Side-chain changes in a minibinder against RayT

The target is the REP element-mobilizing transposase RayT from Dyadobacter.

Target sequence: MANTYTQLYIHIVFSVKGRESLISKAWKNDLYAYIGGIILNHRSKPLAINGMPDHIHILVGYSPSTPLPTLVEEIKTSSNKWIKEHFNVVNFNWQKGYGAFSYSRSSLDKLIRYIANQEKHHRKKTFREEYLQMLRDFEVEYKNEYLFDFQEIFAWS

Starting binder sequence: MKRKKIAYSIKPVRNIDGELLYLVMVMDEDENSFFEVTKTLEEAIKWAKENGYEIPEEIIKSLQ

Structure prediction before any mutation:
Amino acid sequence: MANTYTQLYIHIVFSVKGRESLISKAWKNDLYAYIGGIILNHRSKPLAINGMPDHIHILVGYSPSTPLPTLVEEIKTSSNKWIKEHFNVVNFNWQKGYGAFSYSRSSLDKLIRYIANQEKHHRKKTFREEYLQMLRDFEVEYKNEYLFDFQEIFAWS
Amino acid sequence: MKRKKIAYSIKPVRNIDGELLYLVMVMDEDENSFFEVTKTLEEAIKWAKENGYEIPEEIIKSLQ
Repeated sequence: MANTYTQLYIHIVFSVKGRESLISKAWKNDLYAYIGGIILNHRSKPLAINGMPDHIHILVGYSPSTPLPTLVEEIKTSSNKWIKEHFNVVNFNWQKGYGAFSYSRSSLDKLIRYIANQEKHHRKKTFREEYLQMLRDFEVEYKNEYLFDFQEIFAWS
Repeated sequence: MKRKKIAYSIKPVRNIDGELLYLVMVMDEDENSFFEVTKTLEEAIKWAKENGYEIPEEIIKSLQ
């Protein structure tokens, strides 16, 4: 019997590579479902997945049995292959890098609603504005040359 | 105008330990998506119904 107990909640954020890799409203939910399956396969619990055409938010009940960078790479590599095979987006790629931010259990309901409401949030706010604010709120130092190449997306097409 | 609450996917997932789990994906009336994990299909269906999510018959049929 395992004698280790964890409650680790990680908000993961990353972006598509460019306009050739924008996520479509027509298949976004299939993509999110596929990613949820990868997370669950790695002993973690997908809590919320949503985004816009240019980026994705993933909230995971994280199991440290898979290193976080390994989990993110599995998500990116497998979903990239899956998108290419199923939706005829032959040039789909994610950008390198990701943000990851930890949360307490008491913060989850608010965060889940934030992730669920991405379309509303981005009506007037870009992903760049959102991501930079998250980095500042968590006091994460960054260099501008190492940020994502940001798109300006305000709605699903 | 609000959409109906719906379970748009119930997916069996075998984790790397070989444990079979069910990933339930739902959408509420505001088009917000949520996830739940259960150990059996019966629990997945029960959870969705108890929370007011309709389950399309094609999803149930595909899992039986």

Every structure and outcome here is a computed prediction, and none rests on a binding measurement.

Q: The starting binder is our incumbent. What happens with N15E/I16M, in its first strand and the following loop?

A: The variant underperforms in silico and is dropped. Binder Asn15 rests against target Asn41, which Glu15 only grazes. Met16 keeps the backbone hydrogen bond to Asn41 but trades contact with target Arg43 for His42. A looser fit here may be the cost.

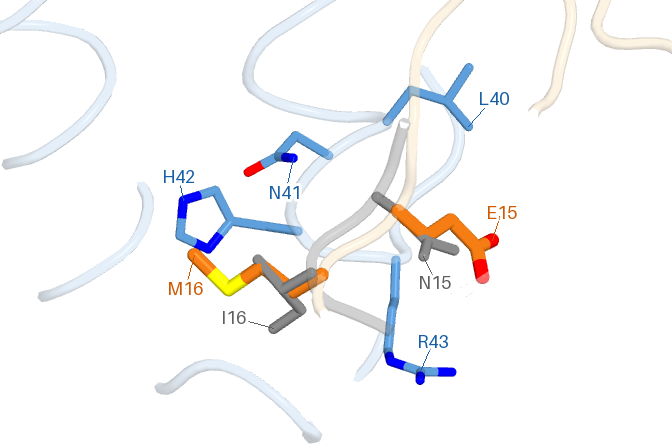
N15E/I16M near target Asn41, His42 and Arg43, with old side chains gray, new ones orange and target residues blue. Throughout, dashed lines are the polar contacts of just the one model drawn; the discussion ignores those that don't recur across predictions.

Q: How does I16W/E31Q fare, changing that loop and the third strand?

A: It underperforms heavily in silico. In the incumbent, Ile16 lies against target Asn41 and Arg43, and Glu31 sits near the similarly charged target Glu119. The variant has no reliable predicted placement, so contacts cannot tell us which change hurts.

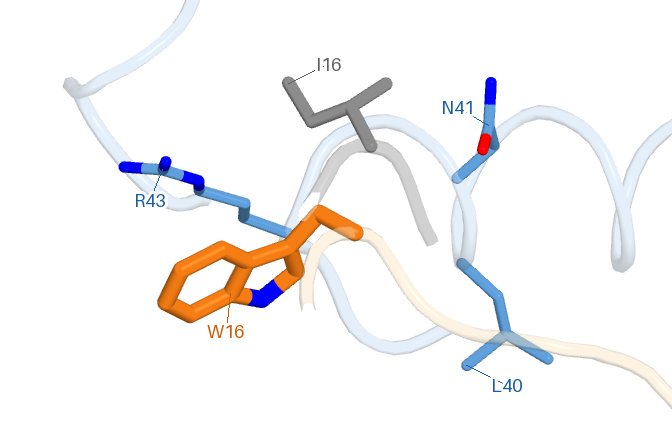
I16W beside target Leu40, Asn41 and Arg43.

Q: What about M25Y/F35L, on the second and third strands?

A: This pair underperforms in silico. Binder Tyr25 reaches target Tyr32 and Ile49, whereas methionine touches Ala33. Binder Leu35 still covers target Pro46 through Ile49 but loses phenylalanine's contact with Tyr32. Perhaps a ring supplied from another strand cannot replace the original.

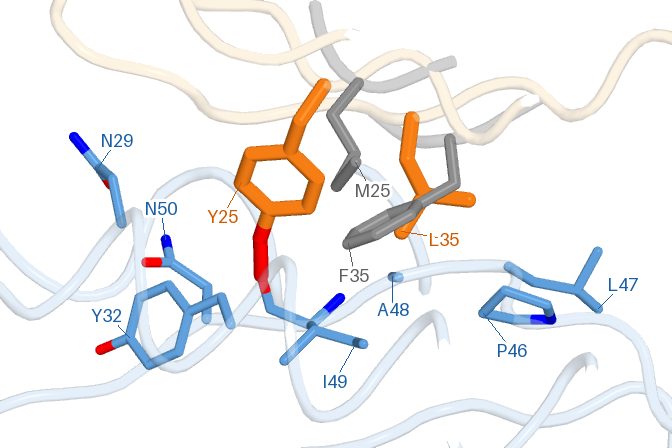
M25Y/F35L with target Tyr32 and Pro46 through Asn50.

Q: Suppose the changes are N15L/F35W?

A: The design underperforms by a wide margin in silico and cannot be placed with confidence. The incumbent's Asn15 touches target Asn41, and its Phe35 fits against target Tyr32 and Pro46 through Ile49. Tryptophan might be too bulky there, though losing the polar Asn15 could also matter.

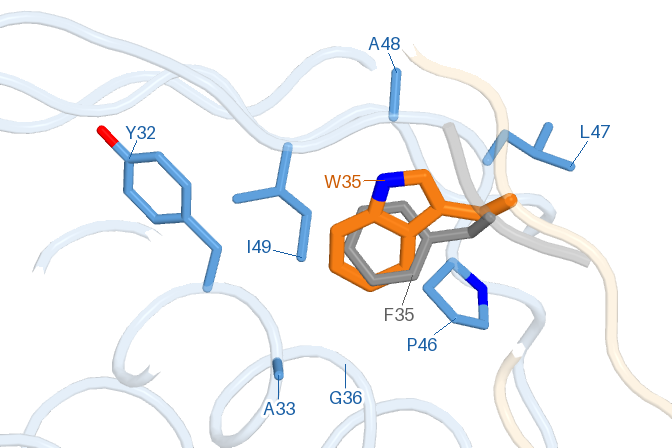
F35W among target Tyr32, Ala33, Gly36 and Pro46 through Ile49.

Q: What follows from reversing two binder charges with D17K/E31R?

A: In silico it underperforms severely, leaving no dependable model of the complex. Binder Asp17 forms a salt bridge with target Arg43, which lysine would be expected to repel. Arginine at binder position 31 might seem to suit target Glu119, but the pair shows no such benefit.

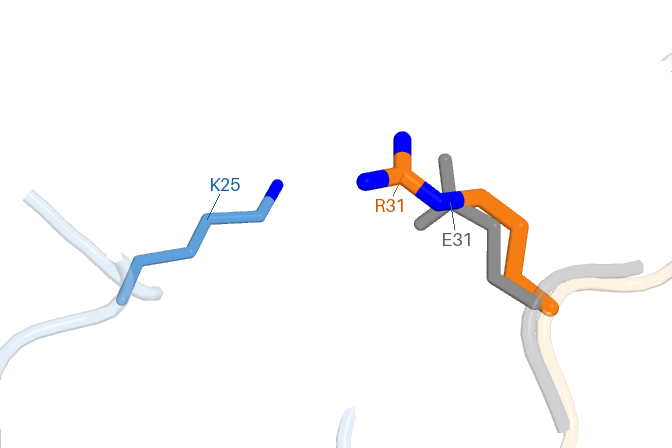
E31R laid onto the earlier design's pose, with target Lys25.

Q: How about R3K/V37T, in a loop and the third strand?

A: It roughly ties in silico, and the incumbent stays. Neither residue at binder position 3 steadily touches the target. Thr37, similar in shape to valine, keeps contact with target Leu40 and gives up Lys45, apparently at little cost.

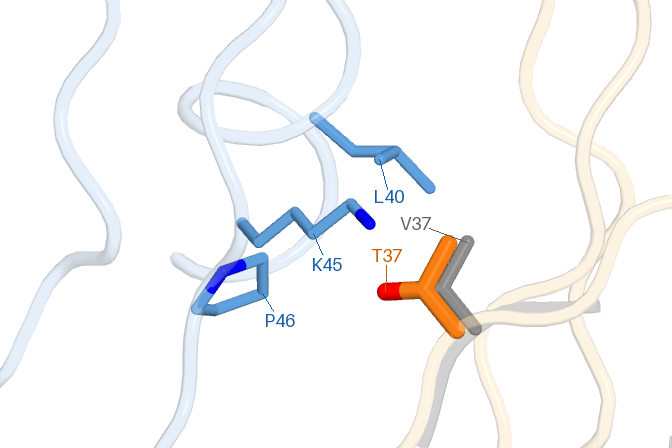
V37T next to target Leu40, Lys45 and Pro46.

Q: Where does Y8R/V37L land, with changes on the first and third strands?

A: It greatly underperforms in silico. Binder Tyr8 had leaned on target Asn29, and Val37 on target Leu40 and Lys45. The new charge or the longer leucine could disturb the fit, but the modelled arrangement is too uncertain to say.

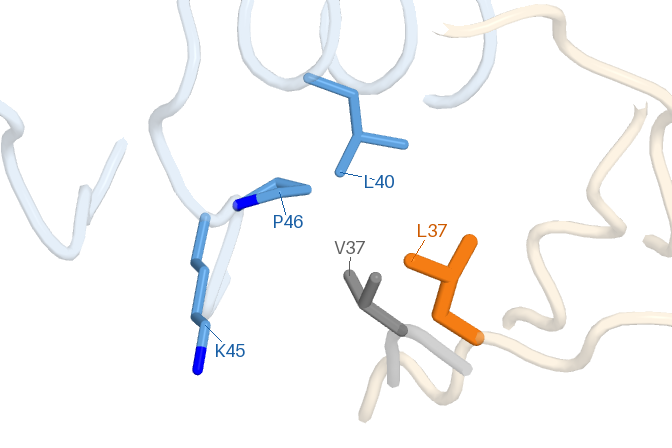
V37L with target Leu40, Lys45 and Pro46.

Q: What do you expect from M25Q/S33I, on the second and third strands?

A: It outperforms in silico and becomes the incumbent. Binder Gln25 replaces methionine's contact with target Ala33 with a hydrogen bond to the backbone of target Asn29. Binder Ile33 brushes Asn29, as serine does, and also target Ile49, Asn50 and Ala116. Elsewhere, binder Tyr8 gains a hydrogen bond to target Asp30, while binder Leu23 and Phe35 lose some packing. The new hydrogen bonds may outweigh that loss, though neither change is tested alone.

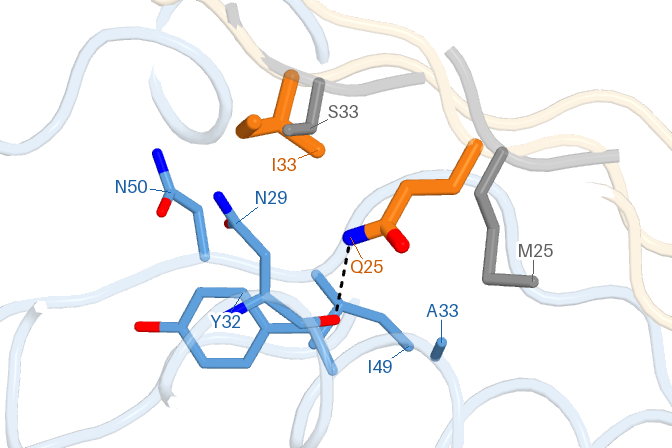
M25Q/S33I near target Asn29, Tyr32, Ala33, Ile49 and Asn50.

Q: With those changes carried forward, what does L21V/E31L do?

A: It underperforms sharply in silico, with no trustworthy placement. The incumbent's second-strand Leu21 meets target Leu40, and its Glu31 now forms a salt bridge with target Lys25. Valine has less reach and leucine has no charge, so both contacts plausibly suffer.

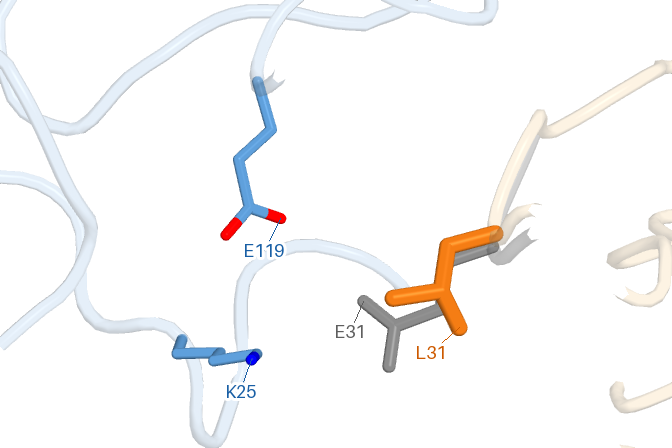
E31L laid onto the earlier design's pose, with target Lys25 and Glu119.

Q: And L21I/E31D, which preserves the chemical class at both positions?

A: Again the variant underperforms by far in silico. Binder Ile21 only skims target Leu40, and Asp31 loses the salt bridge to target Lys25. Shape and length appear to matter even when hydrophobicity and charge are kept.

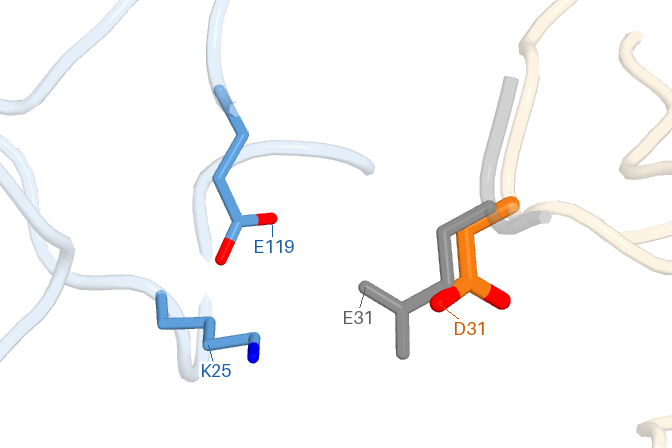
E31D with target Lys25 and Glu119.

Q: What comes of Y8L/I16K, in the first strand and its following loop?

A: It outperforms by a large margin in silico and takes over as incumbent. Binder Leu8 still touches target Asn29, without tyrosine's hydrogen bond to Asp30. Binder Lys16 retains isoleucine's backbone hydrogen bond to target Asn41 and its contact with Arg43, then adds a further hydrogen bond to Asn41 and lies along Asn41 and His42. Binder Gln25 also settles against Asn29. Lysine's long stem and polar tip seem well suited here, but the credit belongs to the pair.

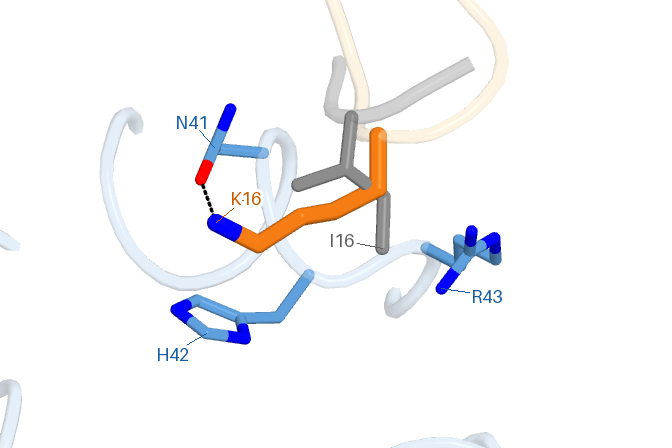
I16K beside target Asn41, His42 and Arg43.

Q: How does S9G/K11R, on the first strand, compare?

A: It comes out about level in silico and is not kept. Binder Gly9 loses serine's faint touch on target Ala33. Where Lys11 only grazes the target, Arg11 rests on Ala33 and forms a salt bridge with Asp30. Packing is both gained and lost elsewhere, which may offset the new bridge.

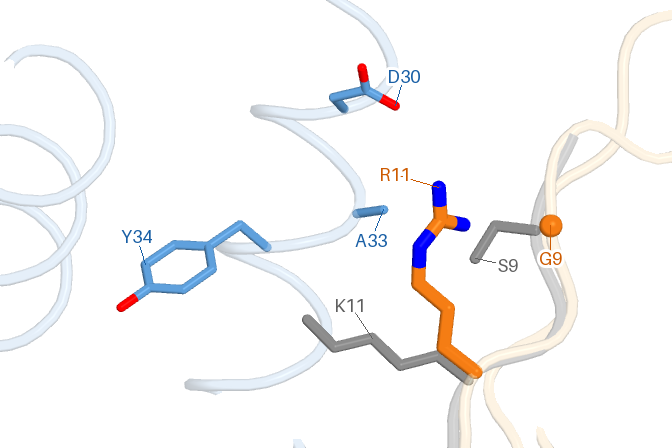
S9G/K11R near target Asp30, Ala33 and Tyr34.

Q: What if the trial is L8I/E31Q?

A: It underperforms badly in silico. Binder Ile8 meets target Asn29 as leucine does, although binder Gln25 loses its packing there. Neutral Gln31 gives up the salt bridge to target Lys25. That lost charge is a likely cause, since every pair replacing Glu31 has fared poorly.

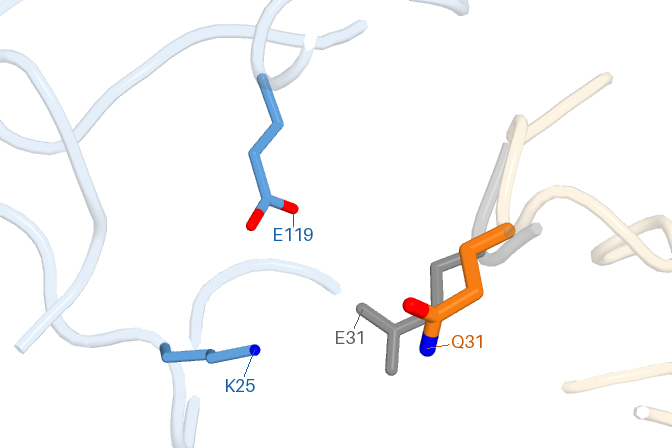
E31Q alongside target Lys25 and Glu119.

Q: What about M27N/N32H, on the second and third strands?

A: This design strongly underperforms in silico. Binder position 27 has no lasting target contact either way, and His32 touches target Ala116 as asparagine does. However, binder Phe34 comes away from target Ile112 and Ala116, suggesting an indirect loss of hydrophobic packing.

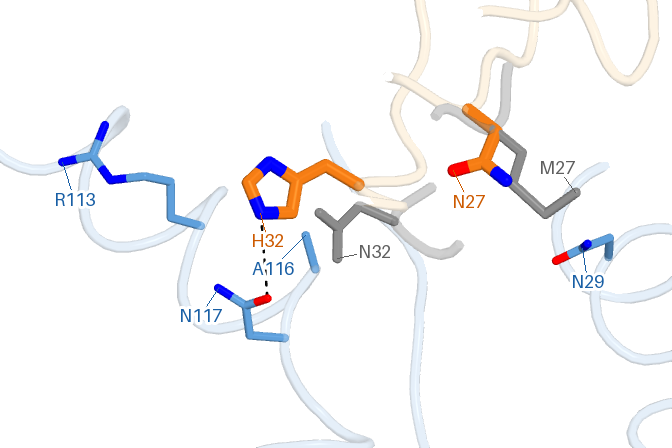
M27N/N32H with target Asn29, Arg113, Ala116 and Asn117.

Q: How does K16E/L23M do, in the loop and second strand?

A: In silico it underperforms by a wide margin. Binder Glu16 keeps the backbone bond to target Asn41 but exchanges lysine's other contacts there for a hydrogen bond to His42 and a salt bridge with Arg43. Binder Met23 spreads beyond target Gly36 to Ala33, Gly37, Leu40 and Pro46, while binder Phe34 leaves target Ala116. The added contacts may come at the price of shifting the wider fit.

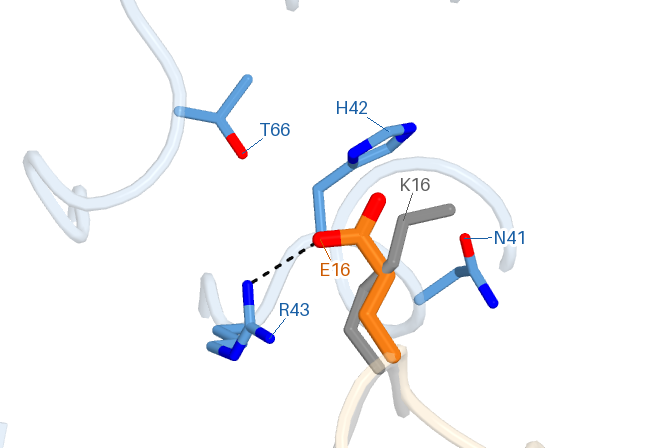
K16E near target Asn41, His42, Arg43 and Thr66.

Q: What happens with I6K/A48G, in the binder's first strand and its helix?

A: The pair underperforms in silico. Neither position steadily touches the target before or after, so direct contacts do not explain the result. Glycine tends to destabilize helices and isoleucine favors strands, so the binder's own fold may suffer.

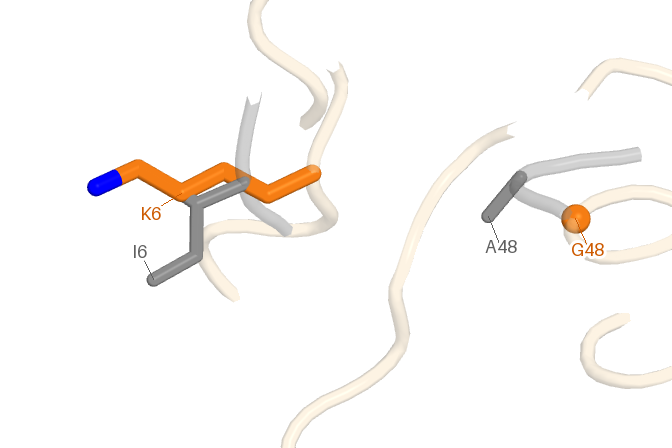
I6K/A48G, with no target residue close enough to be drawn.

Q: And K16L/D17Y, side by side in the loop?

A: It underperforms the incumbent in silico. Binder Leu16 holds the backbone bond to target Asn41 but lacks lysine's additional hydrogen bond. Tyr17 still lies against target Arg43, without aspartate's salt bridge. Packing alone seems a poor substitute for these polar interactions.

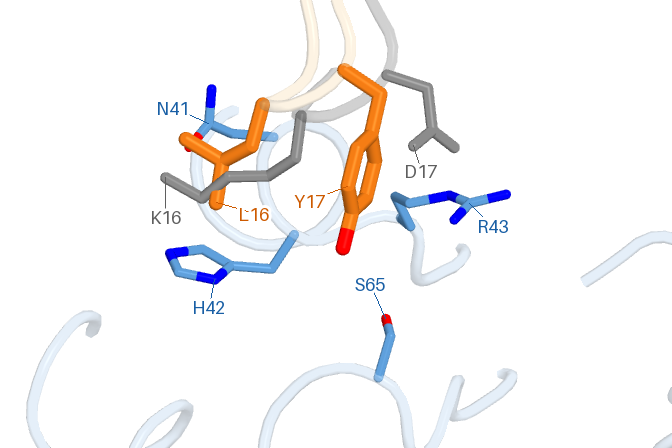
K16L/D17Y beside target Asn41, His42, Arg43 and Ser65.

The best design of the series carries Y8L/I16K/M25Q/S33I. It far outperforms the starting binder in silico, and its interface is predicted with confidence.

Final binder sequence: MKRKKIALSIKPVRNKDGELLYLVQVMDEDENIFFEVTKTLEEAIKWAKENGYEIPEEIIKSLQ

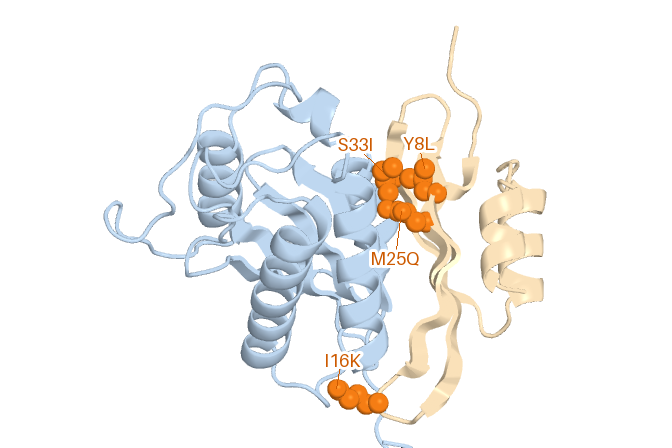
The whole final complex, with the target pale blue, the binder pale orange and side chains that differ from the start as orange spheres.

What, then, does this target want? In the binder's loop, the predictions favor Lys16 hydrogen bonding to target Asn41 and an acidic Asp17 facing target Arg43. On the third strand they favor the charge and reach of Glu31 for target Lys25, despite nearby Glu119. They also favor keeping two aromatic rings, binder Phe34 against target Ile112 and Ala116, and binder Phe35 against target Tyr32, Ala48 and Ile49. The binder's hydrophobic Val13, Leu21 and Val37 gather around target Leu40, with threonine tolerated at position 37. Near target Asn29, the favored binder combination is aliphatic Leu8 and Ile33 with a hydrogen-bonding Gln25.

Because all changes come in pairs, single-position preferences remain inferences. Within that limit, the predictions argue against replacing binder Glu31 or Asp17, reshaping Leu21, resizing Phe35, dislodging Phe34 or putting glycine in the helix. They favor extra contacts only where the rest of the fit largely survives.